# Nanobody variants against a strand and loop of an actinomycete peptidase

The nanobody covers a surface of an Actinomycetes peptidase made of three pieces: an exposed β-strand, the partly hydrophobic loop leading into it, and a neighbouring helical patch with charged side chains. All structures and outcomes here are computational predictions, with no experiment behind them.

Target sequence: MRARRRAARGPLALPGPLSPASVPAHRTPREEFDHLVAGVLAPLEKHFDAEPDEVEVVVEDVPLLPADWTDEVPLSNLSRRGDVALVVLYRRPLTDRCTSRVELEDRVWDVVLHRLAEVWQVSPDDLDPR

Starting nanobody: QVQLVETGGGLVQPGGSLRLSCTASGFTSNNALENWVRQAPGKGLEWLSGIKVDDGKIYYADSVKGRFTISRDNAKNTLYLQMNSLQPDDTAVYFCARWEPPTDWFIDTYWGQGTQVTVSS

This is the structural model for those sequences.
């Protein structure tokens, strides 16, 4: 099995609404998050080719939870389907817990690093290029 | 090695009933939510119901309240879904899924292979 990187938005993503022309930034919040995740994954690209376990990183807006869920809302889900590990990042829980883009980037970095380390059974420090 | 195995799917006529089972093995934690999730042809995943392994708290999606009943036999590590008044739009692959929250921030999800339910005349 070869590791495989996926863009922040998975193959089941629906087209987003068009941004109004009068808005200075034309990206939707989901598109901005997808771009942030792609930037987080870029320094890790070599690990996807080198590591034996196949993994996809995808973005969903919210987790599949009951409407009356009272426990903590997760930021990420690691699931396995067939031969592929799926690391899901939940956009709204992640963004709702951060007050700035820098904080969000750091949080997404930490989440991704720990989830990939879990998939590949290595220390997060072994993956961190910094 | 952890495993979830669904059984009980099949062909049933409209208005009929089925009971799905999911046997869990190899899991060492009771801090988990065990769930039924379905995927109709050409559609995304739909969460249906969940039960907490430790205290038995039960959750239902509005779309299935009153027709579906989740339960668990803790001695057999077996999750059940009793489905009544089935209609053609209940046709789907039904998965059991176990959500383990190892930390406040993460869930690990384990899936079964799925069992086909077909509701047709």
């Amino acid at each position: 099995m070869r590791a495989r990187r996926r863009a922040a938005r998975g193959p089941l993503a629906l087209p987003g609404p068009l941004s109004p022309a009068s808005v200075p930034a034309h990206r939707t919040p989901r598109e901005e998050f997808d771009h942030l995740v792609a930037g987080v994954l870029a320094p890790l690209e070599k690990h996807f080719d080198a590591e034996p376990d196949e993994v996809e990183v995808v973005v969903e807006d919210v987790p599949l939870l009951p409407a009356d869920w009272t426990d903590e809302v997760p930021l990420s889900n690691l699931s396995r389907r067939g031969d592929v590990a799926l690391v899901v990042l939940y956009r709204r829980p992640l963004t709702d817990r951060c007050t700035s883009r820098v904080e969000l980037e750091d949080r997404v970095w930490d989440v991704v690093l720990h989830r990939l380390a879990e998939v590949w059974q290595v220390s997060p420090d072994d993956l961190d290029p910094r | 090695q952890v495993q979830l195995v669904e059984t009980g799917g099949g062909l049933v006529q409209p208005g009929g009933s089925l009971r799905l089972s999911c046997t869990a093995s190899g899991f060492t934690s009771n801090n988990a939510l065990e769930n039924w999730v379905r995927q109709a042809p050409g559609k995304g995943l739909e969460w249906l119901s969940g039960i907490k392994v430790d205290d038995g708290k039960i959750y239902y999606a509005d779309s299935v309240k009153g027709r579906f009943t989740i339960s668990r036999d803790n001695a057999k590590n077996t999750l059940y879904l009793q489905m009544n008044s089935l209609q053609p739009d209940d046709t789907a692959v039904y998965f059991c899924a176990r959500w383990e929250p190892p930390t406040d921030w993460f869930i690990d999800t384990y899936w079964g292979q799925g069992t086909q339910v077909t509701v047709s005349s």

Residues are numbered sequentially along each chain, without an antibody numbering scheme. In the starting model, binder residues W105 to T109 of CDR3 lie alongside target L75 to S79, pairing backbone to backbone as strands do in a sheet. Binder F106 and D108 reach toward the helix bearing target V111, R115 and E118. Binder W47, K52, Y59 and W99 meet the target loop between L64 and D71. Each design makes one change to the running best, which at first is this starting nanobody.

## The two ends of CDR3

The first design, W99→L near the beginning of CDR3, is predicted to be neutral. The tryptophan rests against target L64 and L65, whereas the smaller leucine makes no lasting contact with the target. Since giving up that hydrophobic contact costs nothing evident, the indole probably contributes little on balance. The starting nanobody remains the running best.

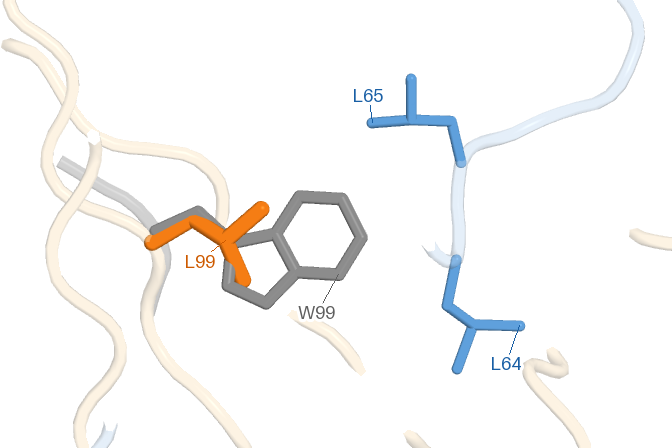
W99→L beside target L64 and L65, with the old side chain in gray, the new one in orange and target residues in blue. Only one of the repeated predictions is pictured each time, with dashes for its possible hydrogen bonds; only those that persist from model to model count as bonds in the text.

At the other end of CDR3, Y110→N is predicted to stabilize the complex. The tyrosine has no persistent partner on the target, and the asparagine only grazes target R80. Elsewhere, binder W105 gains a contact with target E72. The smaller, polar side chain may let CDR3 settle differently, since its own contact seems too faint to explain the gain. This design becomes the running best.

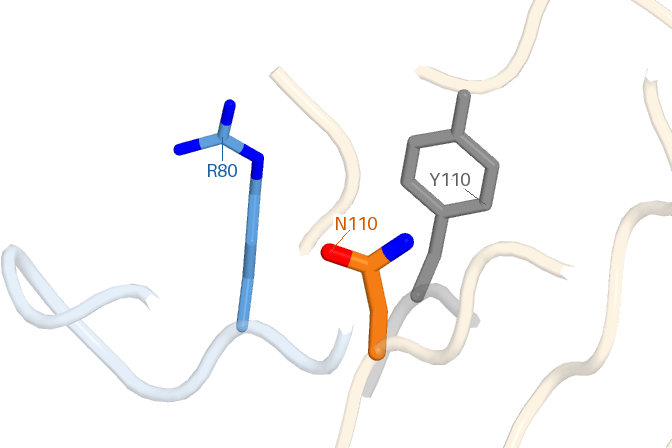
Y110→N, shown with target R80.

D108→L, in the paired stretch of CDR3, is predicted to be strongly deleterious. The aspartate forms a salt bridge with target R115, although it also lies near the like charge of target E118. With leucine, the nanobody cannot be placed reliably, so there are no new contacts to read. The likely lesson is that a carboxylate facing the arginine is worth more than any relief from the glutamate's repulsion. D108 stays.

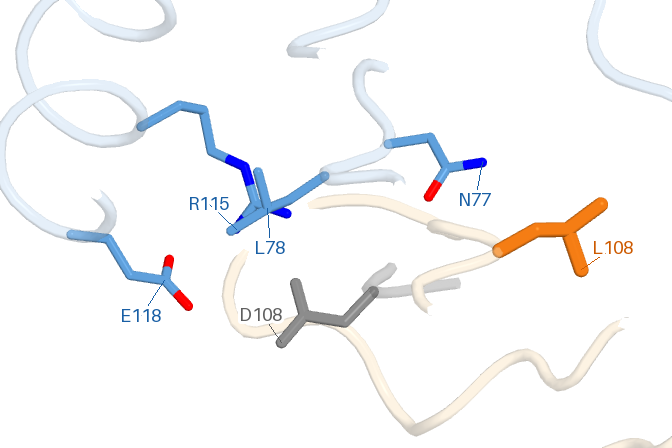
D108→L laid onto the earlier design's pose, with target N77, L78, R115 and E118.

W99→I gives a far better predicted binder. In the running best the tryptophan touches target L65, and isoleucine, like leucine before it, holds no steady contact with the target. The contacts therefore do not explain the gain. A β-branched residue favors an extended backbone and might support the base of CDR3 better than leucine, but leucine was tested before Y110→N, so the comparison is imperfect. The running best now carries I99 and N110.

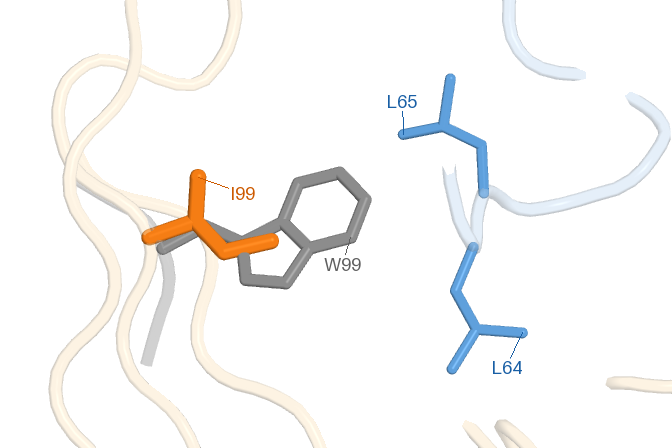
W99→I, shown with target L64 and L65.

## CDR3 along the target strand

With T109→I, the complex is predicted to be greatly destabilized. Binder T109 is closely tied to the strand: it hydrogen-bonds to target N77, lies against S79, and pairs its backbone with those of L78 and R80. Isoleucine keeps the β-branch but replaces the hydroxyl with a larger hydrocarbon group, and the model finds no trustworthy binding arrangement. A small polar side chain probably suits this spot between an asparagine and a serine. The threonine is retained.

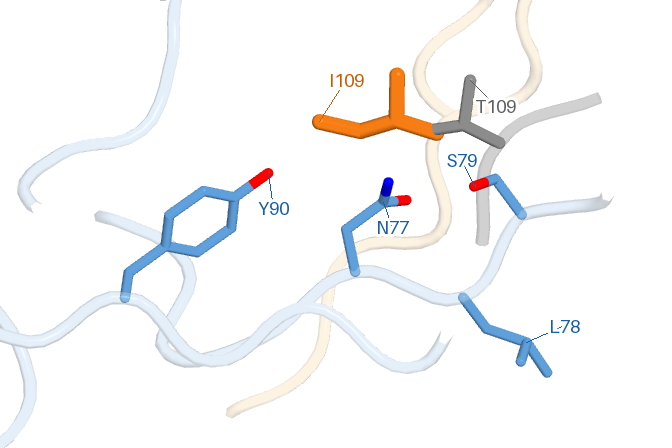
T109→I, shown with target N77, L78, S79 and Y90.

T103→H, in the middle of CDR3 ahead of the paired stretch, is predicted to be harmful. Neither side chain engages the target consistently, and the design fares worse even though binder V37 gains a contact with target L64. The cause may lie in the shape of CDR3 itself, but the contacts do not reveal it. The change is dropped.

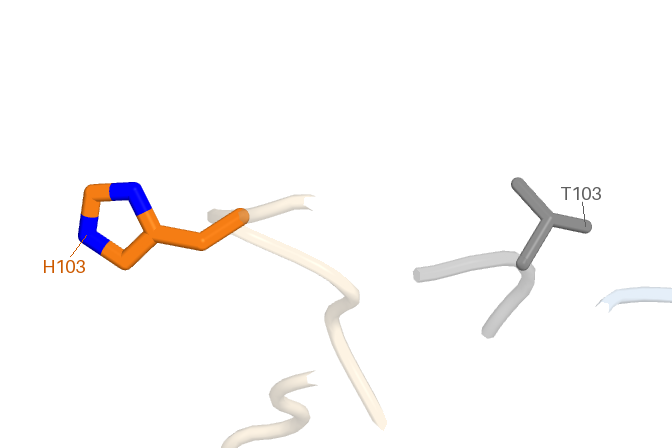
T103→H with the old binder laid onto the new pose and no target residue near enough to draw.

I107→T, at the centre of the paired stretch, makes a much poorer predicted binder. The isoleucine sits against target P74 and N77, while its backbone hydrogen-bonds to target S76, L78 and R115. Threonine preserves those backbone bonds and the P74 contact, and trades packing against N77 for hydrogen bonds to N77 and the S76 backbone. Added hydrogen bonds need not help, perhaps because a hydroxyl must give up water to make them. The running best keeps I107.

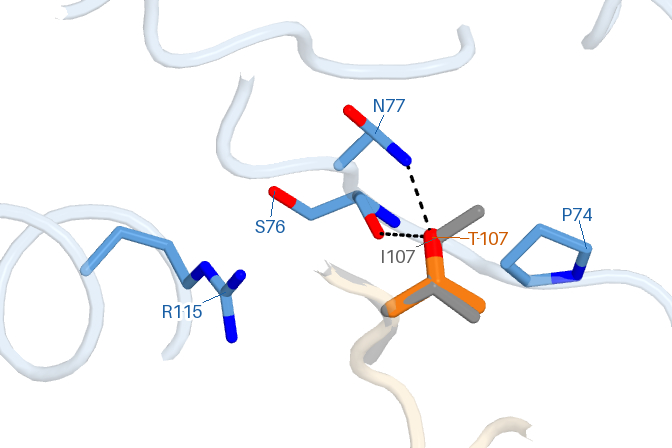
I107→T among target P74, S76, N77 and R115.

At the same position, I107→V is predicted to be strongly deleterious too. Valine is just one methylene shorter, and it retains the packing against target P74 and N77 along with the same backbone bonds. A looser fit is conceivable, but nothing in the contacts accounts for so large a penalty. Isoleucine again stays.

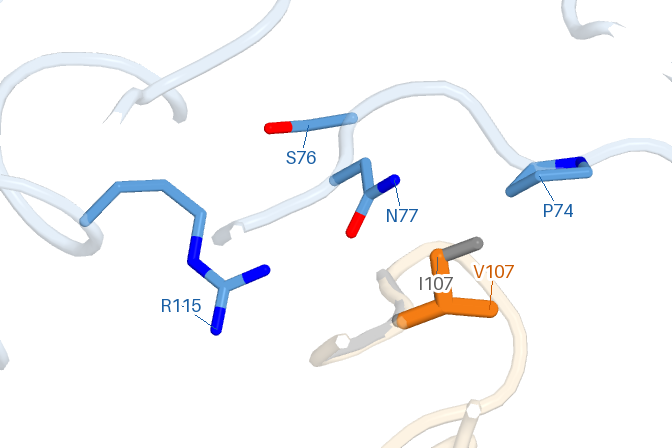
I107→V among target P74, S76, N77 and R115.

One residue earlier, F106→Q is predicted to be harmless, though no improvement. The phenyl ring lies on V111 and R115 of the target helix. Glutamine loses V111 but still rests against R115, and it hydrogen-bonds to both that arginine and target S76; binder I99 also picks up target W69. Polar contacts appear able to stand in for hydrophobic ones here. With nothing gained, F106 is kept.

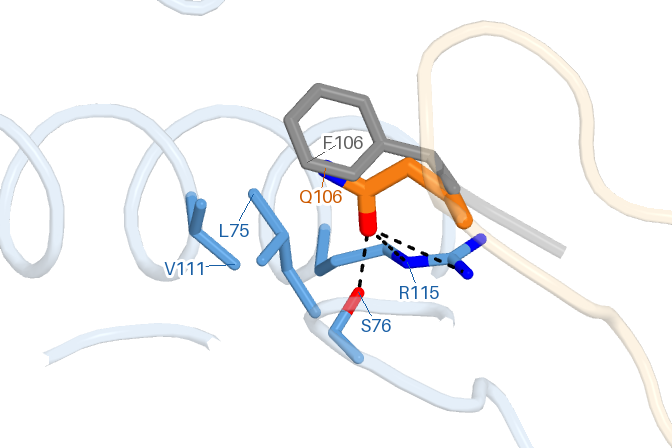
F106→Q, shown with target L75, S76, V111 and R115.

## The target loop and the far end of the strand

P101→F, in the first half of CDR3, is predicted to be beneficial. Proline has no stable contact with the target, while phenylalanine reaches W69 in the target loop. Covering the indole with a hydrophobic ring is a plausible source of the gain, and removing proline's restraint on the backbone may also contribute. F101 joins I99 and N110 in the running best.

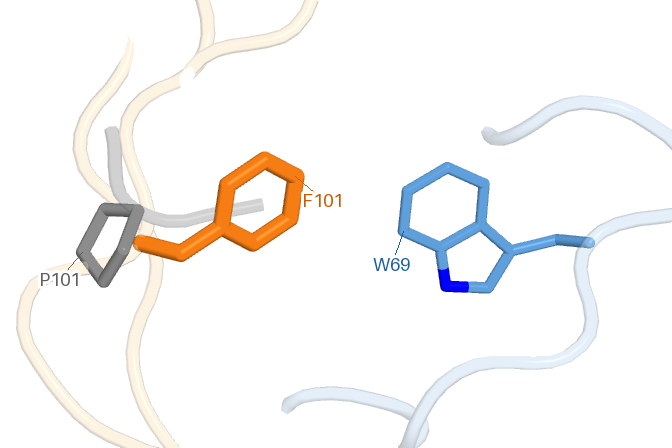
P101→F beside target W69.

Repeated on this background, T109→I is predicted to destabilize the complex, and this time there is a pose to inspect. Isoleucine leans on target N77 and keeps the backbone pairing with L78, but loses the hydrogen bonds to N77, the contact with S79 and the pairing with R80. Binder W111 also loses its hydrogen bond to target S79. New contacts from binder F106 to target H114 and from binder W111 to target L64 apparently cannot make up for the fraying of the paired strands. T109 remains.

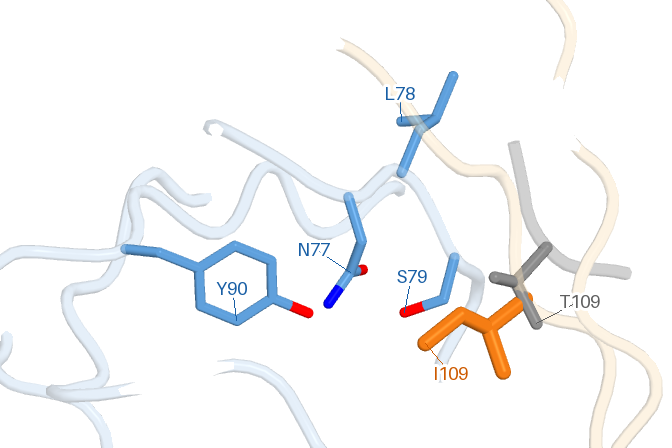
T109→I in the F101 background, with target N77, L78, S79 and Y90.

Next door in CDR3, N110→E is predicted to be neutral. A glutamate could in principle pair with target R80, which the asparagine brushes, but it finds no steady partner. Binder T109 loses its contacts with target S79 and R80, and binder W111 its bond to S79. Meanwhile binder L45 meets target L64, and binder F106 meets target H114. These shifts may roughly cancel, and the running best keeps N110.

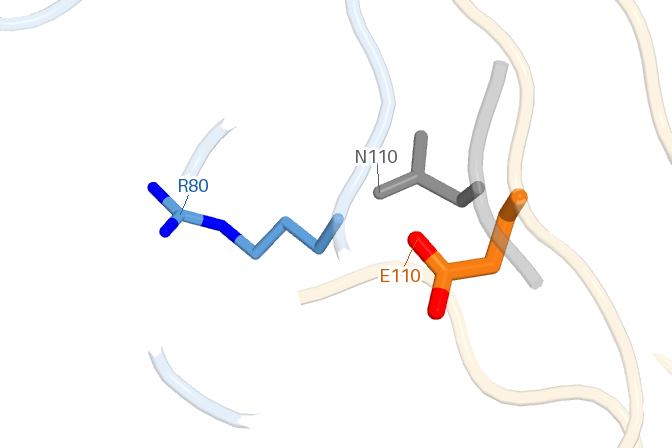
N110→E, shown with target R80.

In CDR1, L33→V yields a poorer predicted binder. Leucine touches P66 in the target loop, and the shorter valine falls out of contact. The loss extends to its neighbours: binder W47 comes away from target L64 and P66, and binder Y59 from target D68. The leucine's reach seems to help seat this whole face of the nanobody against the loop, and L33 is retained.

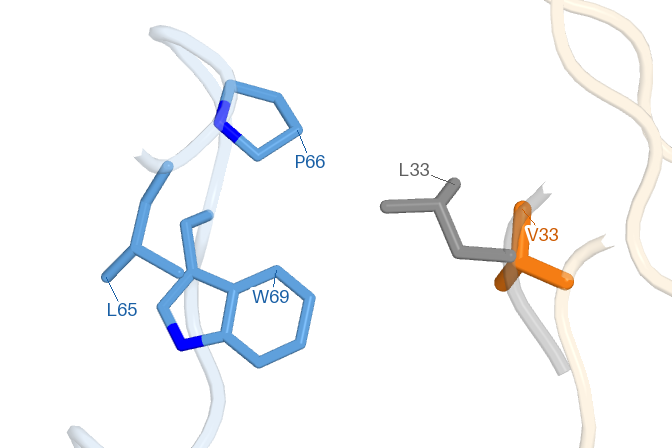
L33→V, shown with target L65, P66 and W69.

Back in CDR3, F101→L is predicted to be harmful. Leucine still contacts target W69, and binder W105 gains a contact with target E72, so no lost partner explains the result. Leucine may simply fit the indole less well than the flat phenyl ring does. The running best is unchanged.

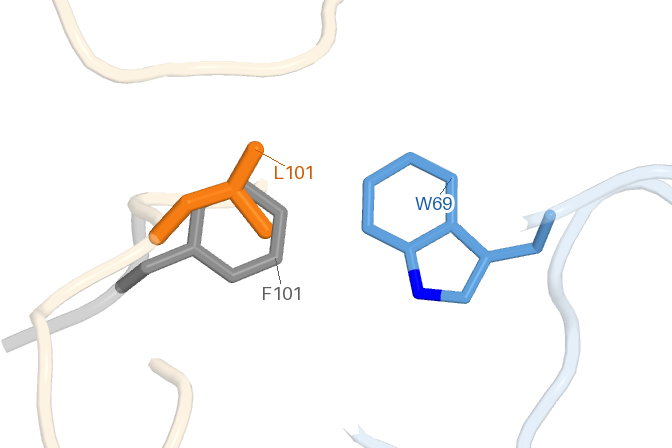
F101→L beside target W69.

F101→V, by contrast, gives about as good a predicted binder as the running best. Valine also lies against target W69, now joined there by binder I99. Binder K57 forms a salt bridge with target D68 as binder Y59 leaves it, and binder W47 loses target L64. An aromatic ring is thus not required, and size alone cannot order these variants; rearrangement around the loop may compensate with valine in a way it does not with leucine. F101 is carried forward.

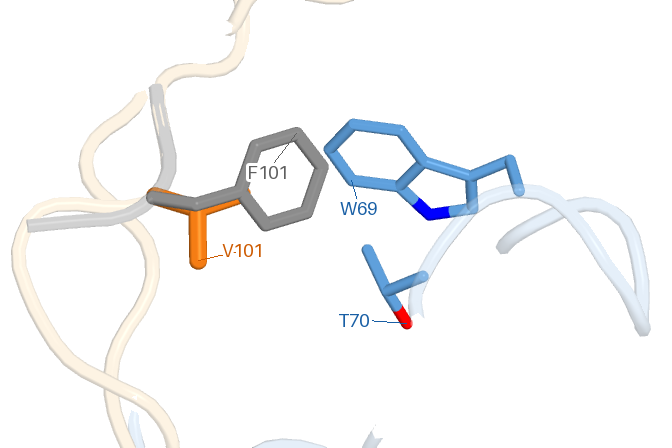
F101→V beside target W69 and T70.

## Either side of target N77

T109→H is predicted to destabilize the complex severely. Histidine maintains the hydrogen bonds to target N77, packs against it, and keeps the backbone pairing with target L78. Like isoleucine, however, it loses the contact with target S79 and the pairing with R80. Hydrogen bonding alone seems insufficient, and the side chain probably must also be small enough to let the two backbones stay together. Threonine stays in place.

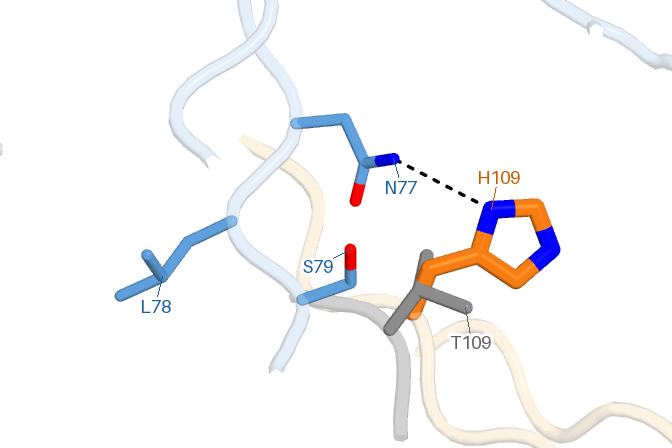
T109→H, shown with target N77, L78 and S79.

I107→S is predicted to be neutral. Serine keeps the contact with target P74 and the backbone bonds, and it hydrogen-bonds to target N77 where isoleucine packs against it. Elsewhere, binder K52 gains a salt bridge with target D71, binder D104 meets target E72, and binder W105 pairs with the backbone of target S76, while binder T109 loses its backbone bond to N77. These adjustments might offset the smaller side chain. Yet threonine makes similar local contacts and fares far worse, albeit before P101→F, so no simple rule of size or polarity fits this position. I107 is retained.

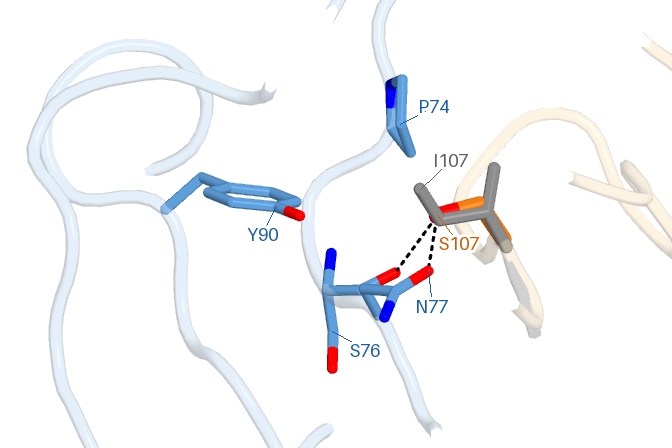
I107→S among target P74, S76, N77 and Y90.

## The whole interface

The highest-ranked design combines W99→I, P101→F and Y110→N, and it is a far better predicted binder than the starting nanobody, with a confidently modelled interface.

Final nanobody: QVQLVETGGGLVQPGGSLRLSCTASGFTSNNALENWVRQAPGKGLEWLSGIKVDDGKIYYADSVKGRFTISRDNAKNTLYLQMNSLQPDDTAVYFCARIEFPTDWFIDTNWGQGTQVTVSS

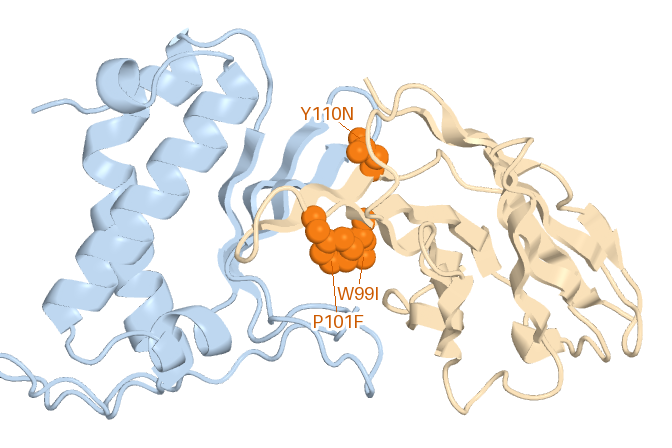
The final complex, with the target in pale blue, the binder in pale orange and the side chains that differ from the start as orange spheres.

The predictions favor a binder whose CDR3 pairs with the target backbone from L75 to R80, with framework W111 and Q113 continuing the contact to target R81. Along that stretch they favor a small, hydroxyl-bearing threonine at binder position 109 and an aspartate at 108 facing target R115. Isoleucine is the best-supported choice at 107, although serine matches it in one background. Position 106 accepts either phenylalanine or glutamine against the target helix.

At the target loop, the predictions favor phenylalanine or valine at binder position 101 against target W69, and leucine at 33 to cover target P66 together with binder W47 and Y59. At the base of CDR3 they prefer isoleucine at 99 and a polar asparagine or glutamate at 110 to the starting aromatics, even though these residues scarcely meet the target. They argue against bulkier side chains at 109, leucine in place of the charge at 108, threonine or valine at 107, histidine at 103, leucine at 101 and shortening L33 to valine.